A nanobody against cell division protein ZapA

The target is cell division protein ZapA from Bacteroidota.

Target sequence: MGELSIKIKIIDREYPMRTEASDEERLRTAARLVNEQVSELRKRFGLDDKQDLLAMVAFLSLEEKMRAEEEKSTLERTLARKMSTLDDLISSVLAE

Starting nanobody, numbered sequentially along its chain: EVQLVESGGGLVQAGGSLRLSCVASGITIGLRLLAWYRQPPGNERDWVATILLVLKHYADSVKGRFTVSRDNAKNTLYLQMNSLEPEDTATYYCWDYRTDIWGQGTLVTVSS

Structure prediction before any mutation:
């Protein structure tokens, strides 16, 4: 009941698959985003080679993920410092 | 602040060679999609070459004559231009895909 048969299209190839109904929108969104980036790269650089286009999408996606993880790690360290500073301030006030 | 600064342009005879440089600051170019564009006098900017890691692509008009490369230690993108033709006359710009930031450009004039 919770499984669906769907077709995901990447560039010009369809991939039939079964998926949980709760995952369908996420899968279709991922396919759409890949196709949108392929279309952008094709238009900007006049590229037709599907393997090169997908390789470029893969590298751009991975680099974006690595940058997002670095930013998340930096934000986590900044928050930890602010909480530690607040904790030290509270501790110093209570020890008075 | 992200900056791209092109250099190496000049006047060169047809059939000659020229190497352009684009020094980046505020970004690390090693994993970036970077491109060279050119704007002929009185015309729109045209794509010339793109580099992402080992992937290099060229416009048909420059294929076999131009080579894009980079030096990650110097944070510098290069465009080697060989067998130059008068139609290659343009201001050349480097461009970062992610930030959509352009350099100021370097003028290349190829005399016949």
């Amino acid at each position: 009941m919770g499984e669906l048969s769907i077709k995901i299209k990447i560039i010009d190839r369809e991939y039939p698959m079964r998926t949980e109904a709760s995952d369908e929108e996420r899968l279709r969104t991922a396919a759409r985003l890949v196709n949108e980036q392929v279309s952008e790269l094709r238009k900007r650089f006049g590229l037709d080679d599907k393997q090169d286009l997908l390789a470029m999408v893969a590298f751009l996606s991975l680099e974006e993920k690595m940058r997002a993880e670095e930013e998340k790690s930096t934000l986590e360290r900044t928050l930890a410092r602010k909480m530690s500073t607040l904790d030290d301030l509270i501790s110093s006030v209570l020890a008075e | 602040e992200v900056q791209l600064v092109e250099s190496g342009g000049g006047l060169v005879q047809a059939g000659g060679s020229l190497r352009l440089s684009c020094v980046a600051s505020g970004i690390t170019i090693g994993l970036r999609l970077l491109a060279w564009y050119r704007q002929p006098p009185g015309n729109e900017r045209d794509w010339v070459a793109t580099i992402l890691l080992v992937l290099k692509h060229y416009a048909d008009s420059v294929k076999g004559r131009f080579t894009v490369s980079r030096d990650n230690a110097k944070n510098t993108l290069y465009l080697q231009m060989n067998s130059l033709e008068p139609e290659d006359t343009a201001t050349y710009y480097c461009w970062d895909y992610r930030t959509d930031i352009w350099g100021q450009g370097t003028l290349v004039t190829v005399s016949s």

Every structure and outcome here is a computational prediction, and none is a laboratory measurement.

The first mutant of the nanobody combines Leu55Pro, His57Phe and Arg98Tyr. Leu55 grazes target Asp52, Ala55 and Met56, His57 meets target Leu47 and hydrogen-bonds to Asp52, and Arg98 forms a salt bridge with target Glu63. The mutant is predicted to bind far less strongly than the starting design, which remains the baseline. No reliable pose emerges, so the loss of polar partners is only a possible cause.

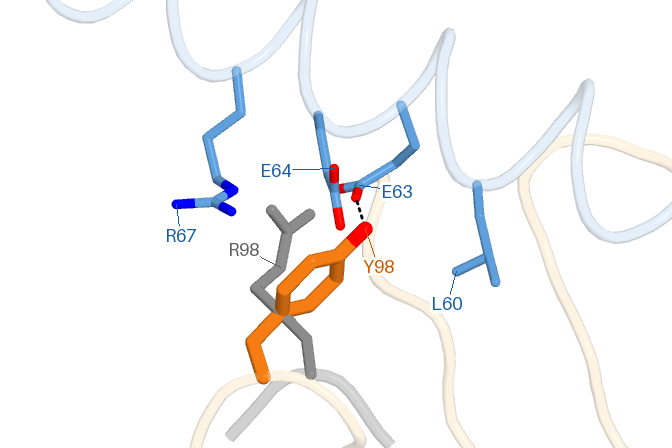
Arg98Tyr, with the old side chain in gray, the new one in orange, and target Leu60, Glu63, Glu64 and Arg67 in blue. In every panel, a dashed line is a polar contact in that particular model; the text goes by what most predictions agree on, which may be fewer bonds.

Thr50Val, Leu52Tyr and His57Asn alter residues that rest, respectively, on target Phe45, on Met56 and Phe59, and on Leu47 and Asp52. The computed verdict is beneficial, and this mutant becomes the baseline. Val50 stays on target Phe45, Tyr52 extends to target Leu60, and Asn57 trades the bond with target Asp52 for hydrogen bonds to the backbone of Phe45 and Gly46. Broader packing and backbone recognition may both help, but their shares cannot be separated.

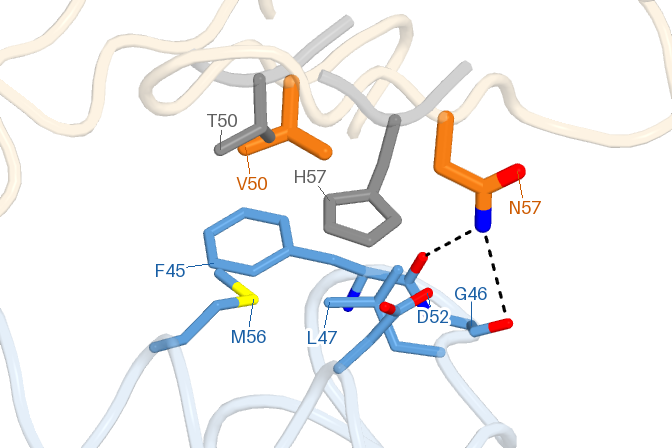
His57Asn and Thr50Val beside target Phe45, Gly46, Leu47 and Asp52.

Val50Met, Leu53Ser, Leu55Glu and Asn57Lys come next. The aliphatic residues being replaced cover target Phe45, Phe59, Asp52 and Met56, while Asn57 holds the target backbone. The predicted effect on binding is severely detrimental. The complex cannot be modelled with confidence, though polar replacements would plausibly suit this largely hydrophobic surface poorly.

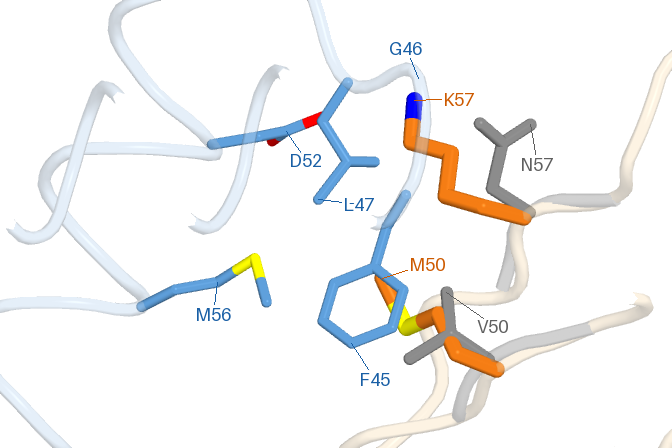
Asn57Lys and Val50Met, laid onto the earlier design's pose, near target Phe45, Gly46 and Leu47.

Leu31Thr changes a residue with no lasting contact, while Val50Thr and Asn57His restore the original residues facing target Phe45 to Leu47. Predicted engagement fades sharply, leaving no dependable pose. Since Thr50 and His57 are accommodated in the starting design, their effect may depend on the residues around them.

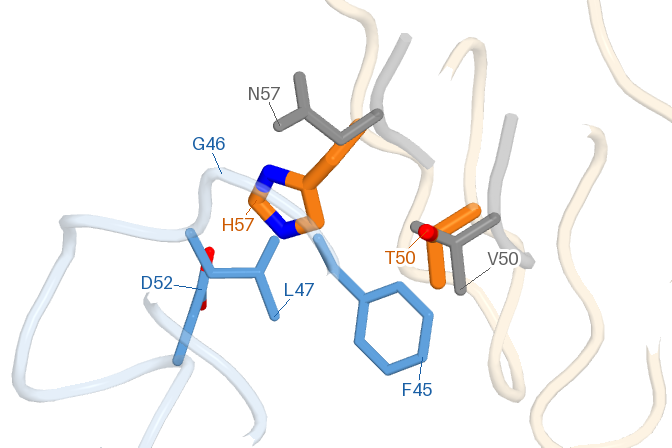
Asn57His and Val50Thr with target Phe45, Gly46, Leu47 and Asp52.

Leu55Trp enlarges a side chain lying against target Asp52 and Met56. This mutant is predicted to bind more strongly and becomes the baseline. Trp55 keeps those partners, adds target Ala55 and Phe59, and hydrogen-bonds to Asp52, although binder Leu33 leaves target Met56. Indole probably suits the site because it offers both a broad nonpolar face and an NH donor for the neighboring carboxylate.

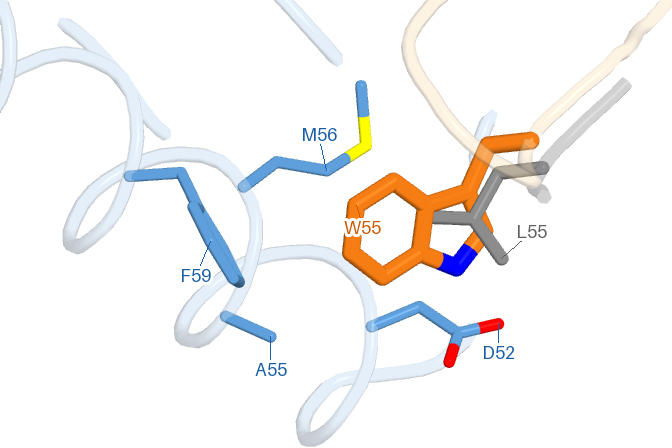
Leu55Trp with target Asp52, Ala55, Met56 and Phe59.

Tyr52Trp, Leu53Pro and Trp55Phe change residues that all touch target Phe59. In this baseline, Tyr52 also hydrogen-bonds to the backbone of target Leu60. The computed verdict is strongly detrimental. Pro53 retains its contact, but Trp52 loses target Leu60, and Phe55 keeps only its packing against target Asp52. Aromatic character alone appears insufficient without a matching shape or donor.

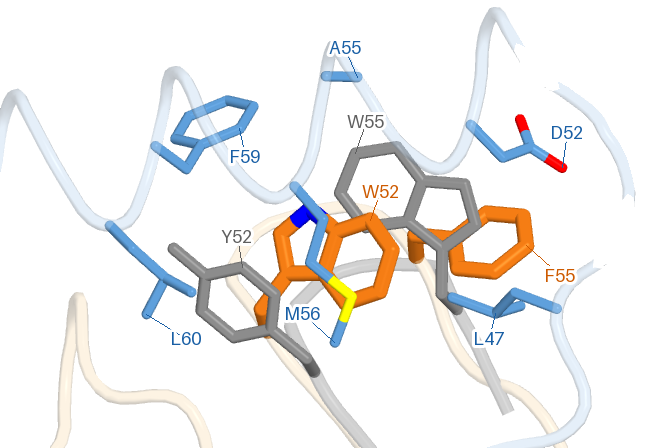
Tyr52Trp and Trp55Phe near target Asp52, Met56, Phe59 and Leu60.

Tyr52Ser removes the ring that spans target Met56, Phe59 and Leu60. Its effect on modelled binding is highly unfavorable. Ser52 reaches only target Met56, and Trp55 loses its hydrogen bond and its hold on target Ala55 and Phe59. The tyrosine therefore seems both to cover the helix and to position the tryptophan.

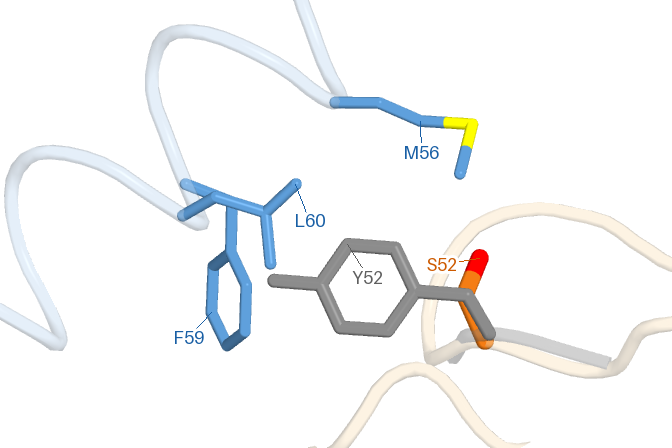
Tyr52Ser facing target Met56, Phe59 and Leu60.

Tyr52Val and Trp55Arg replace the rings over target Met56 and Phe59. They come with Trp95Leu, at a residue touching target Arg44 and Phe45, and Arg98Lys, at one now touching target Glu64 and Arg67. Engagement is expected to fall steeply. No trustworthy pose results, and the removal of so much aromatic surface is a plausible reason.

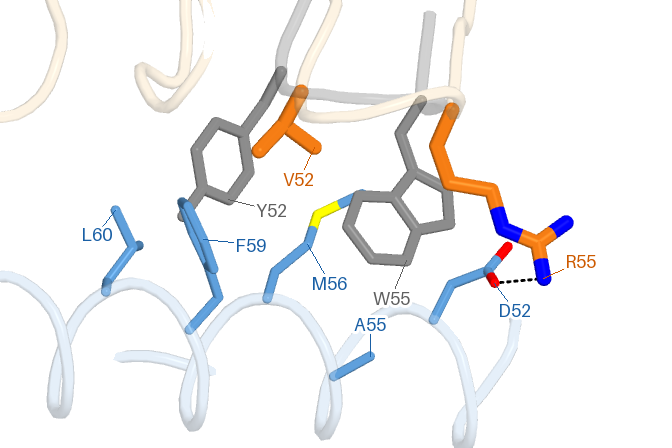
Trp55Arg and Tyr52Val with target Asp52, Ala55, Met56, Phe59 and Leu60.

Arg98Ser shortens the side chain beside target Glu64 and the similarly positive Arg67. The mutant is predicted to bind about as strongly as the baseline, which is kept. Ser98 has no persistent contact, and binder Tyr37 loses a hydrogen bond to target Arg44. The arginine apparently contributes little overall, perhaps because repulsion offsets its packing.

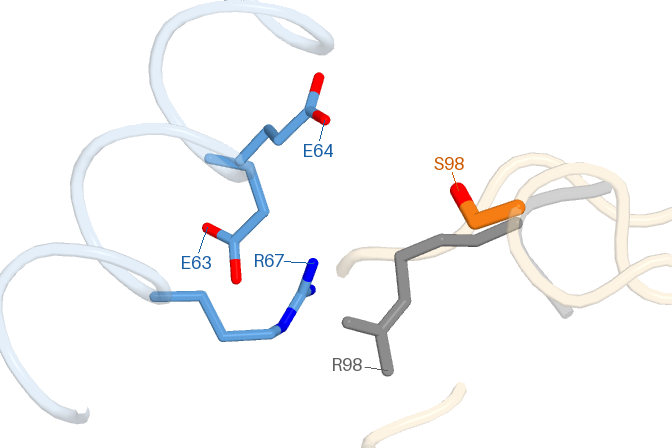
Arg98Ser near target Glu63, Glu64 and Arg67.

Asn57Gly, Tyr97Leu and Arg98Glu are made together. Asn57 bonds to the target backbone, Tyr97 bonds to target Gln37 and Glu40 while touching Leu60, and Arg98 adjoins target Arg67. The predicted verdict is heavily detrimental. Glu98 gains a salt bridge with target Arg67, but Gly57 and Leu97 make only glancing contacts, and Trp55 loses its hydrogen bond. The lost polar anchors probably outweigh the new ion pair.

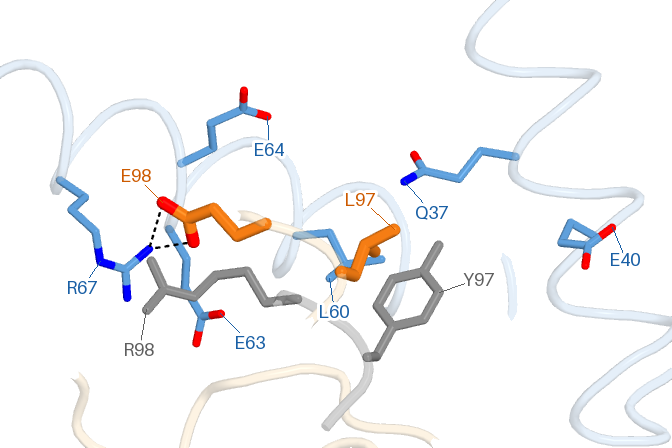
Arg98Glu and Tyr97Leu with target Gln37, Glu40, Leu60 and Arg67.

Ala35Gly deletes a methyl group that just brushes target Phe45. The effect on computed binding is detrimental. Binder Trp47 leaves target Phe45 as Tyr52 and Trp55 move onto it, and hydrogen bonds to target Asp52 and Gly46 disappear. The alanine may matter chiefly as a support for the surrounding binding surface.

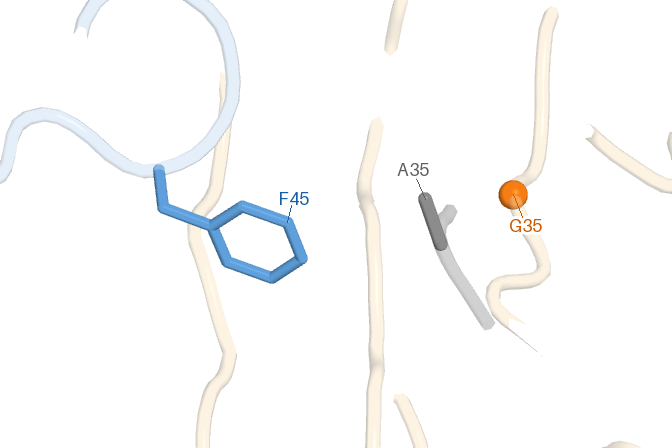
Ala35Gly beside target Phe45.

Arg98Glu, now alone, reverses the charge next to target Glu64 and Arg67. Predicted engagement remains about steady, and the baseline is unchanged. Glu98 forms a salt bridge with target Arg67, but binder Arg32 now lies near that same positive residue. This repulsion, or the cost of desolvating the pair, may cancel the gain. The result also points to positions 57 and 97 as the likelier source of the loss in the earlier Glu98 mutant.

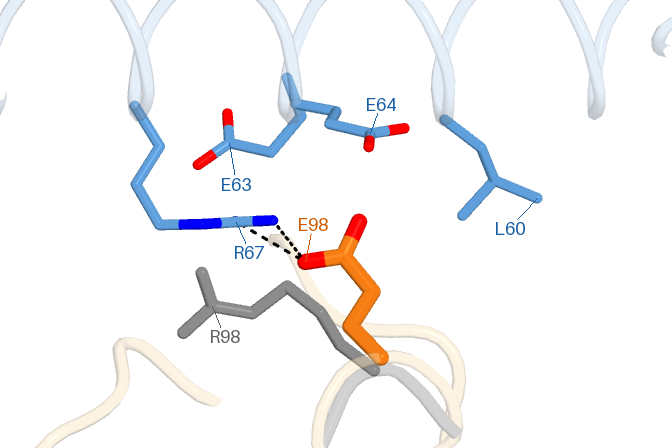
Arg98Glu with target Leu60, Glu63, Glu64 and Arg67.

Tyr52Lys puts a flexible cation where the ring covers target Met56, Phe59 and Leu60. The mutant is predicted to bind far more weakly than the baseline. Its placement is uncertain, but burying an unpaired charge on this nonpolar patch would probably be costly.

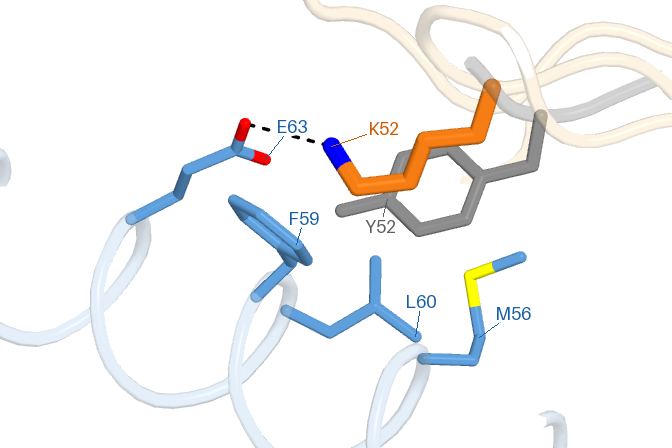
Tyr52Lys near target Met56, Phe59, Leu60 and Glu63.

Val50Ala trims a side chain seated against target Phe45. The computed verdict is strongly detrimental, and no convincing pose remains. Because the mutation is isolated, it suggests that valine's bulk is needed to fill the space beside the target ring.

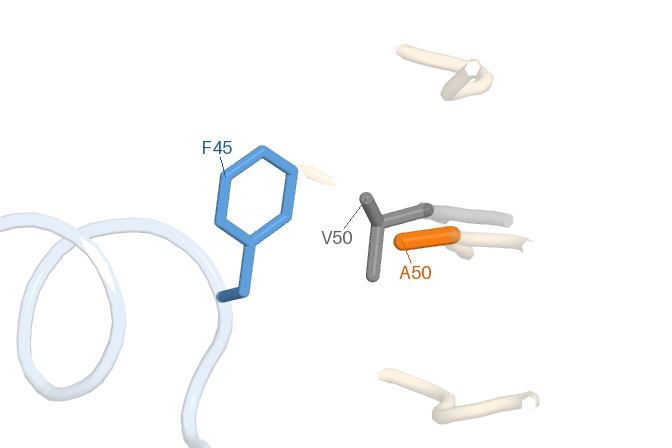
Val50Ala next to target Phe45.

Tyr52Phe, Tyr97Leu and Arg98Gln remove, respectively, the hydroxyl of the residue bonded to target Leu60, the phenol bonded to target Gln37 and Glu40, and the charge beside target Arg67. The predicted effect on binding is unfavorable. The pose shifts, with Phe52 still covering the hydrophobic patch, Gln98 meeting target Leu60, and Leu97 only skimming target Arg44. Lost hydrogen bonds may explain the decline, though neither tyrosine can be singled out.

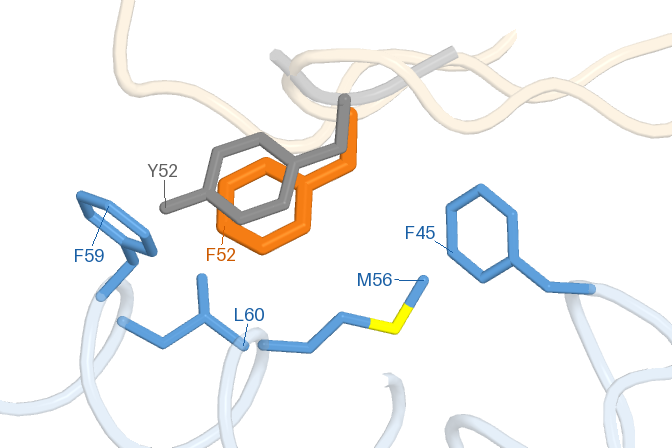
Tyr52Phe with target Phe45, Met56, Phe59 and Leu60.

Leu53Val, Trp95Glu and Tyr97Leu affect contacts with target Phe59, with Arg44 and Phe45, and with Gln37, Glu40 and Leu60, in that order. Engagement is expected to weaken. Val53 keeps its partner, Glu95 forms a salt bridge with target Arg44, and Leu97 settles on target Phe45. The charge pair seemingly does not repay the loss of tryptophan packing and tyrosine hydrogen bonds.

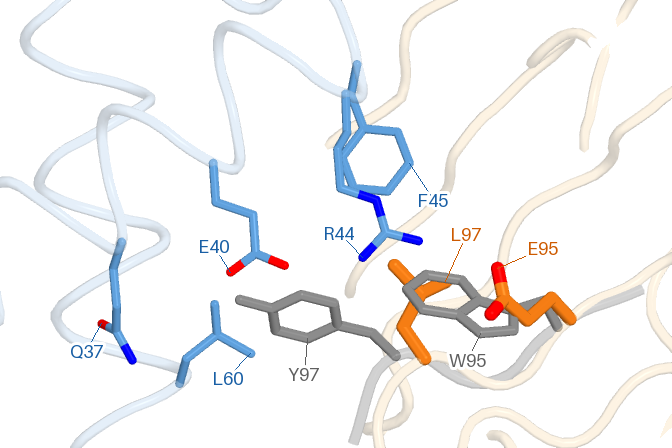
Tyr97Leu and Trp95Glu near target Gln37, Glu40, Arg44 and Phe45.

Tyr52Leu and Asn57His restore the starting residues at the target's Met56 to Leu60 patch and its Phe45 to Leu47 segment, while Lys56Ile changes a residue without a stable contact. The mutant is predicted to bind much less strongly than the baseline. Leu52 misses target Phe59, His57 touches target Leu47 without the backbone hydrogen bonds, and Ile56 finds no partner. The reversions are thus the likelier cause.

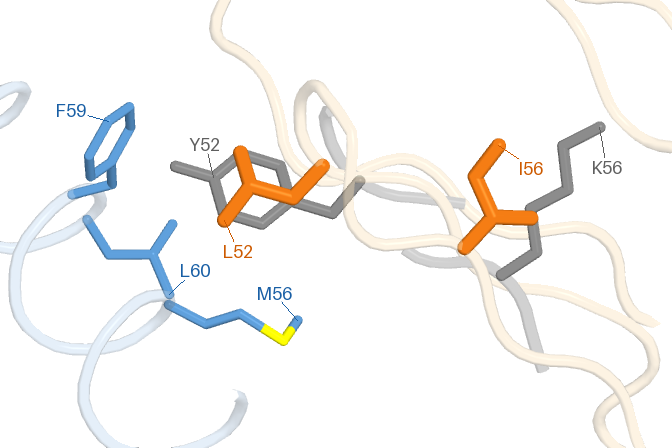
Tyr52Leu and Lys56Ile with target Met56, Phe59 and Leu60.

Val50Leu and Trp95Glu alter neighbors of target Phe45, and Trp55Ser removes the indole lying across target Asp52, Ala55, Met56 and Phe59. The modelled verdict is severely detrimental. Leu50 adds target Leu47 and Glu95 pairs with target Arg44, but Ser55 scarcely reaches the helix. Again, lost aromatic surface probably outweighs the new contacts.

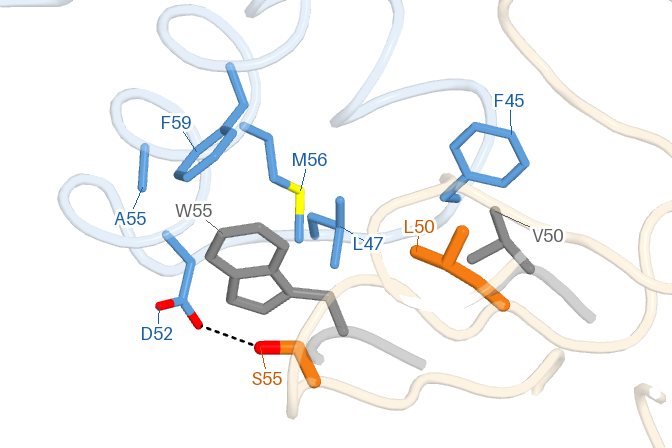
Trp55Ser and Val50Leu with target Phe45, Leu47, Asp52, Met56 and Phe59.

Thr28Asn, Ile29Val, Arg32Ser and Leu33Phe all fall in the nanobody's CDR1 loop. Of the old residues, only Leu33 holds a steady contact, with target Phe45. The predicted effect on binding is favorable, and the mutant becomes the baseline. Phe33 spans target Leu41, Phe45 and Leu60, while the other new residues make no lasting contact. Fuller hydrophobic packing is a likely reason, and removing a positive charge that can approach target Arg67 may help, but no mutant isolates either effect.

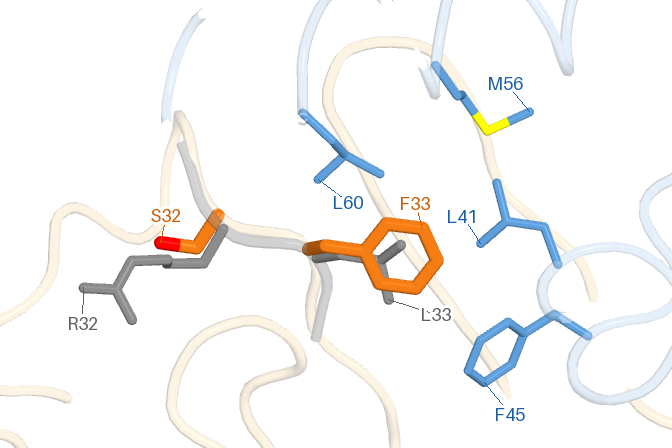
Leu33Phe and Arg32Ser near target Leu41, Phe45, Met56 and Leu60.

This last mutant is the best design overall, carrying Thr28Asn, Ile29Val, Arg32Ser, Leu33Phe, Thr50Val, Leu52Tyr, Leu55Trp and His57Asn. It is predicted to bind far better than the starting nanobody, with moderate confidence in the modelled interface.

Final sequence: EVQLVESGGGLVQAGGSLRLSCVASGINVGLSFLAWYRQPPGNERDWVAVIYLVWKNYADSVKGRFTVSRDNAKNTLYLQMNSLEPEDTATYYCWDYRTDIWGQGTLVTVSS

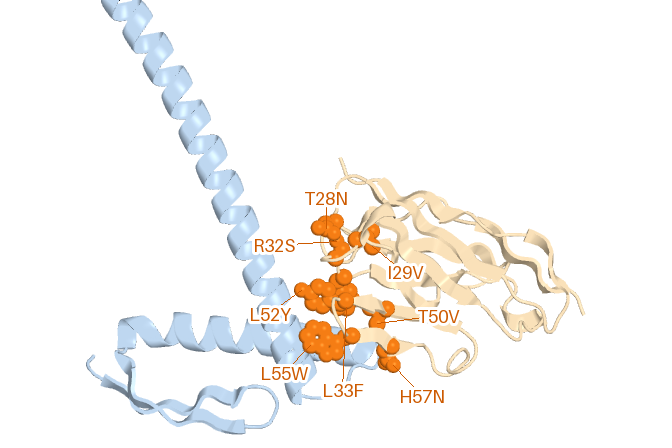
The whole final complex, with the target in pale blue, the binder in pale orange, and side chains that differ from the start as orange spheres.

The predictions favor a binder that covers ZapA's hydrophobic Leu41, Phe45, Met56, Phe59 and Leu60 and makes hydrogen bonds around them. Around target Phe45, they favor a compact valine at binder position 50, a supporting alanine at 35, and the rings of Phe33, Trp47 and Trp95, although those rings are not tested individually. Over target Met56 and Phe59, they favor tyrosine at 52 and tryptophan at 55, which also bonds to target Asp52, with a nonpolar residue at 53 alongside. The preferred designs also keep Asn57 for the backbone of target Phe45 and Gly46, and Tyr97 for target Gln37 and Glu40, on evidence from combined mutations.

The predictions disfavor shrinking binder positions 35, 50 or 52, placing lysine at 52, and combinations that give up interface rings and their hydrogen bonds for small or charged side chains. Position 98 accepts arginine, serine or glutamate about equally, and no mutant with an introduced salt bridge to target Arg44 or Arg67 improves predicted binding.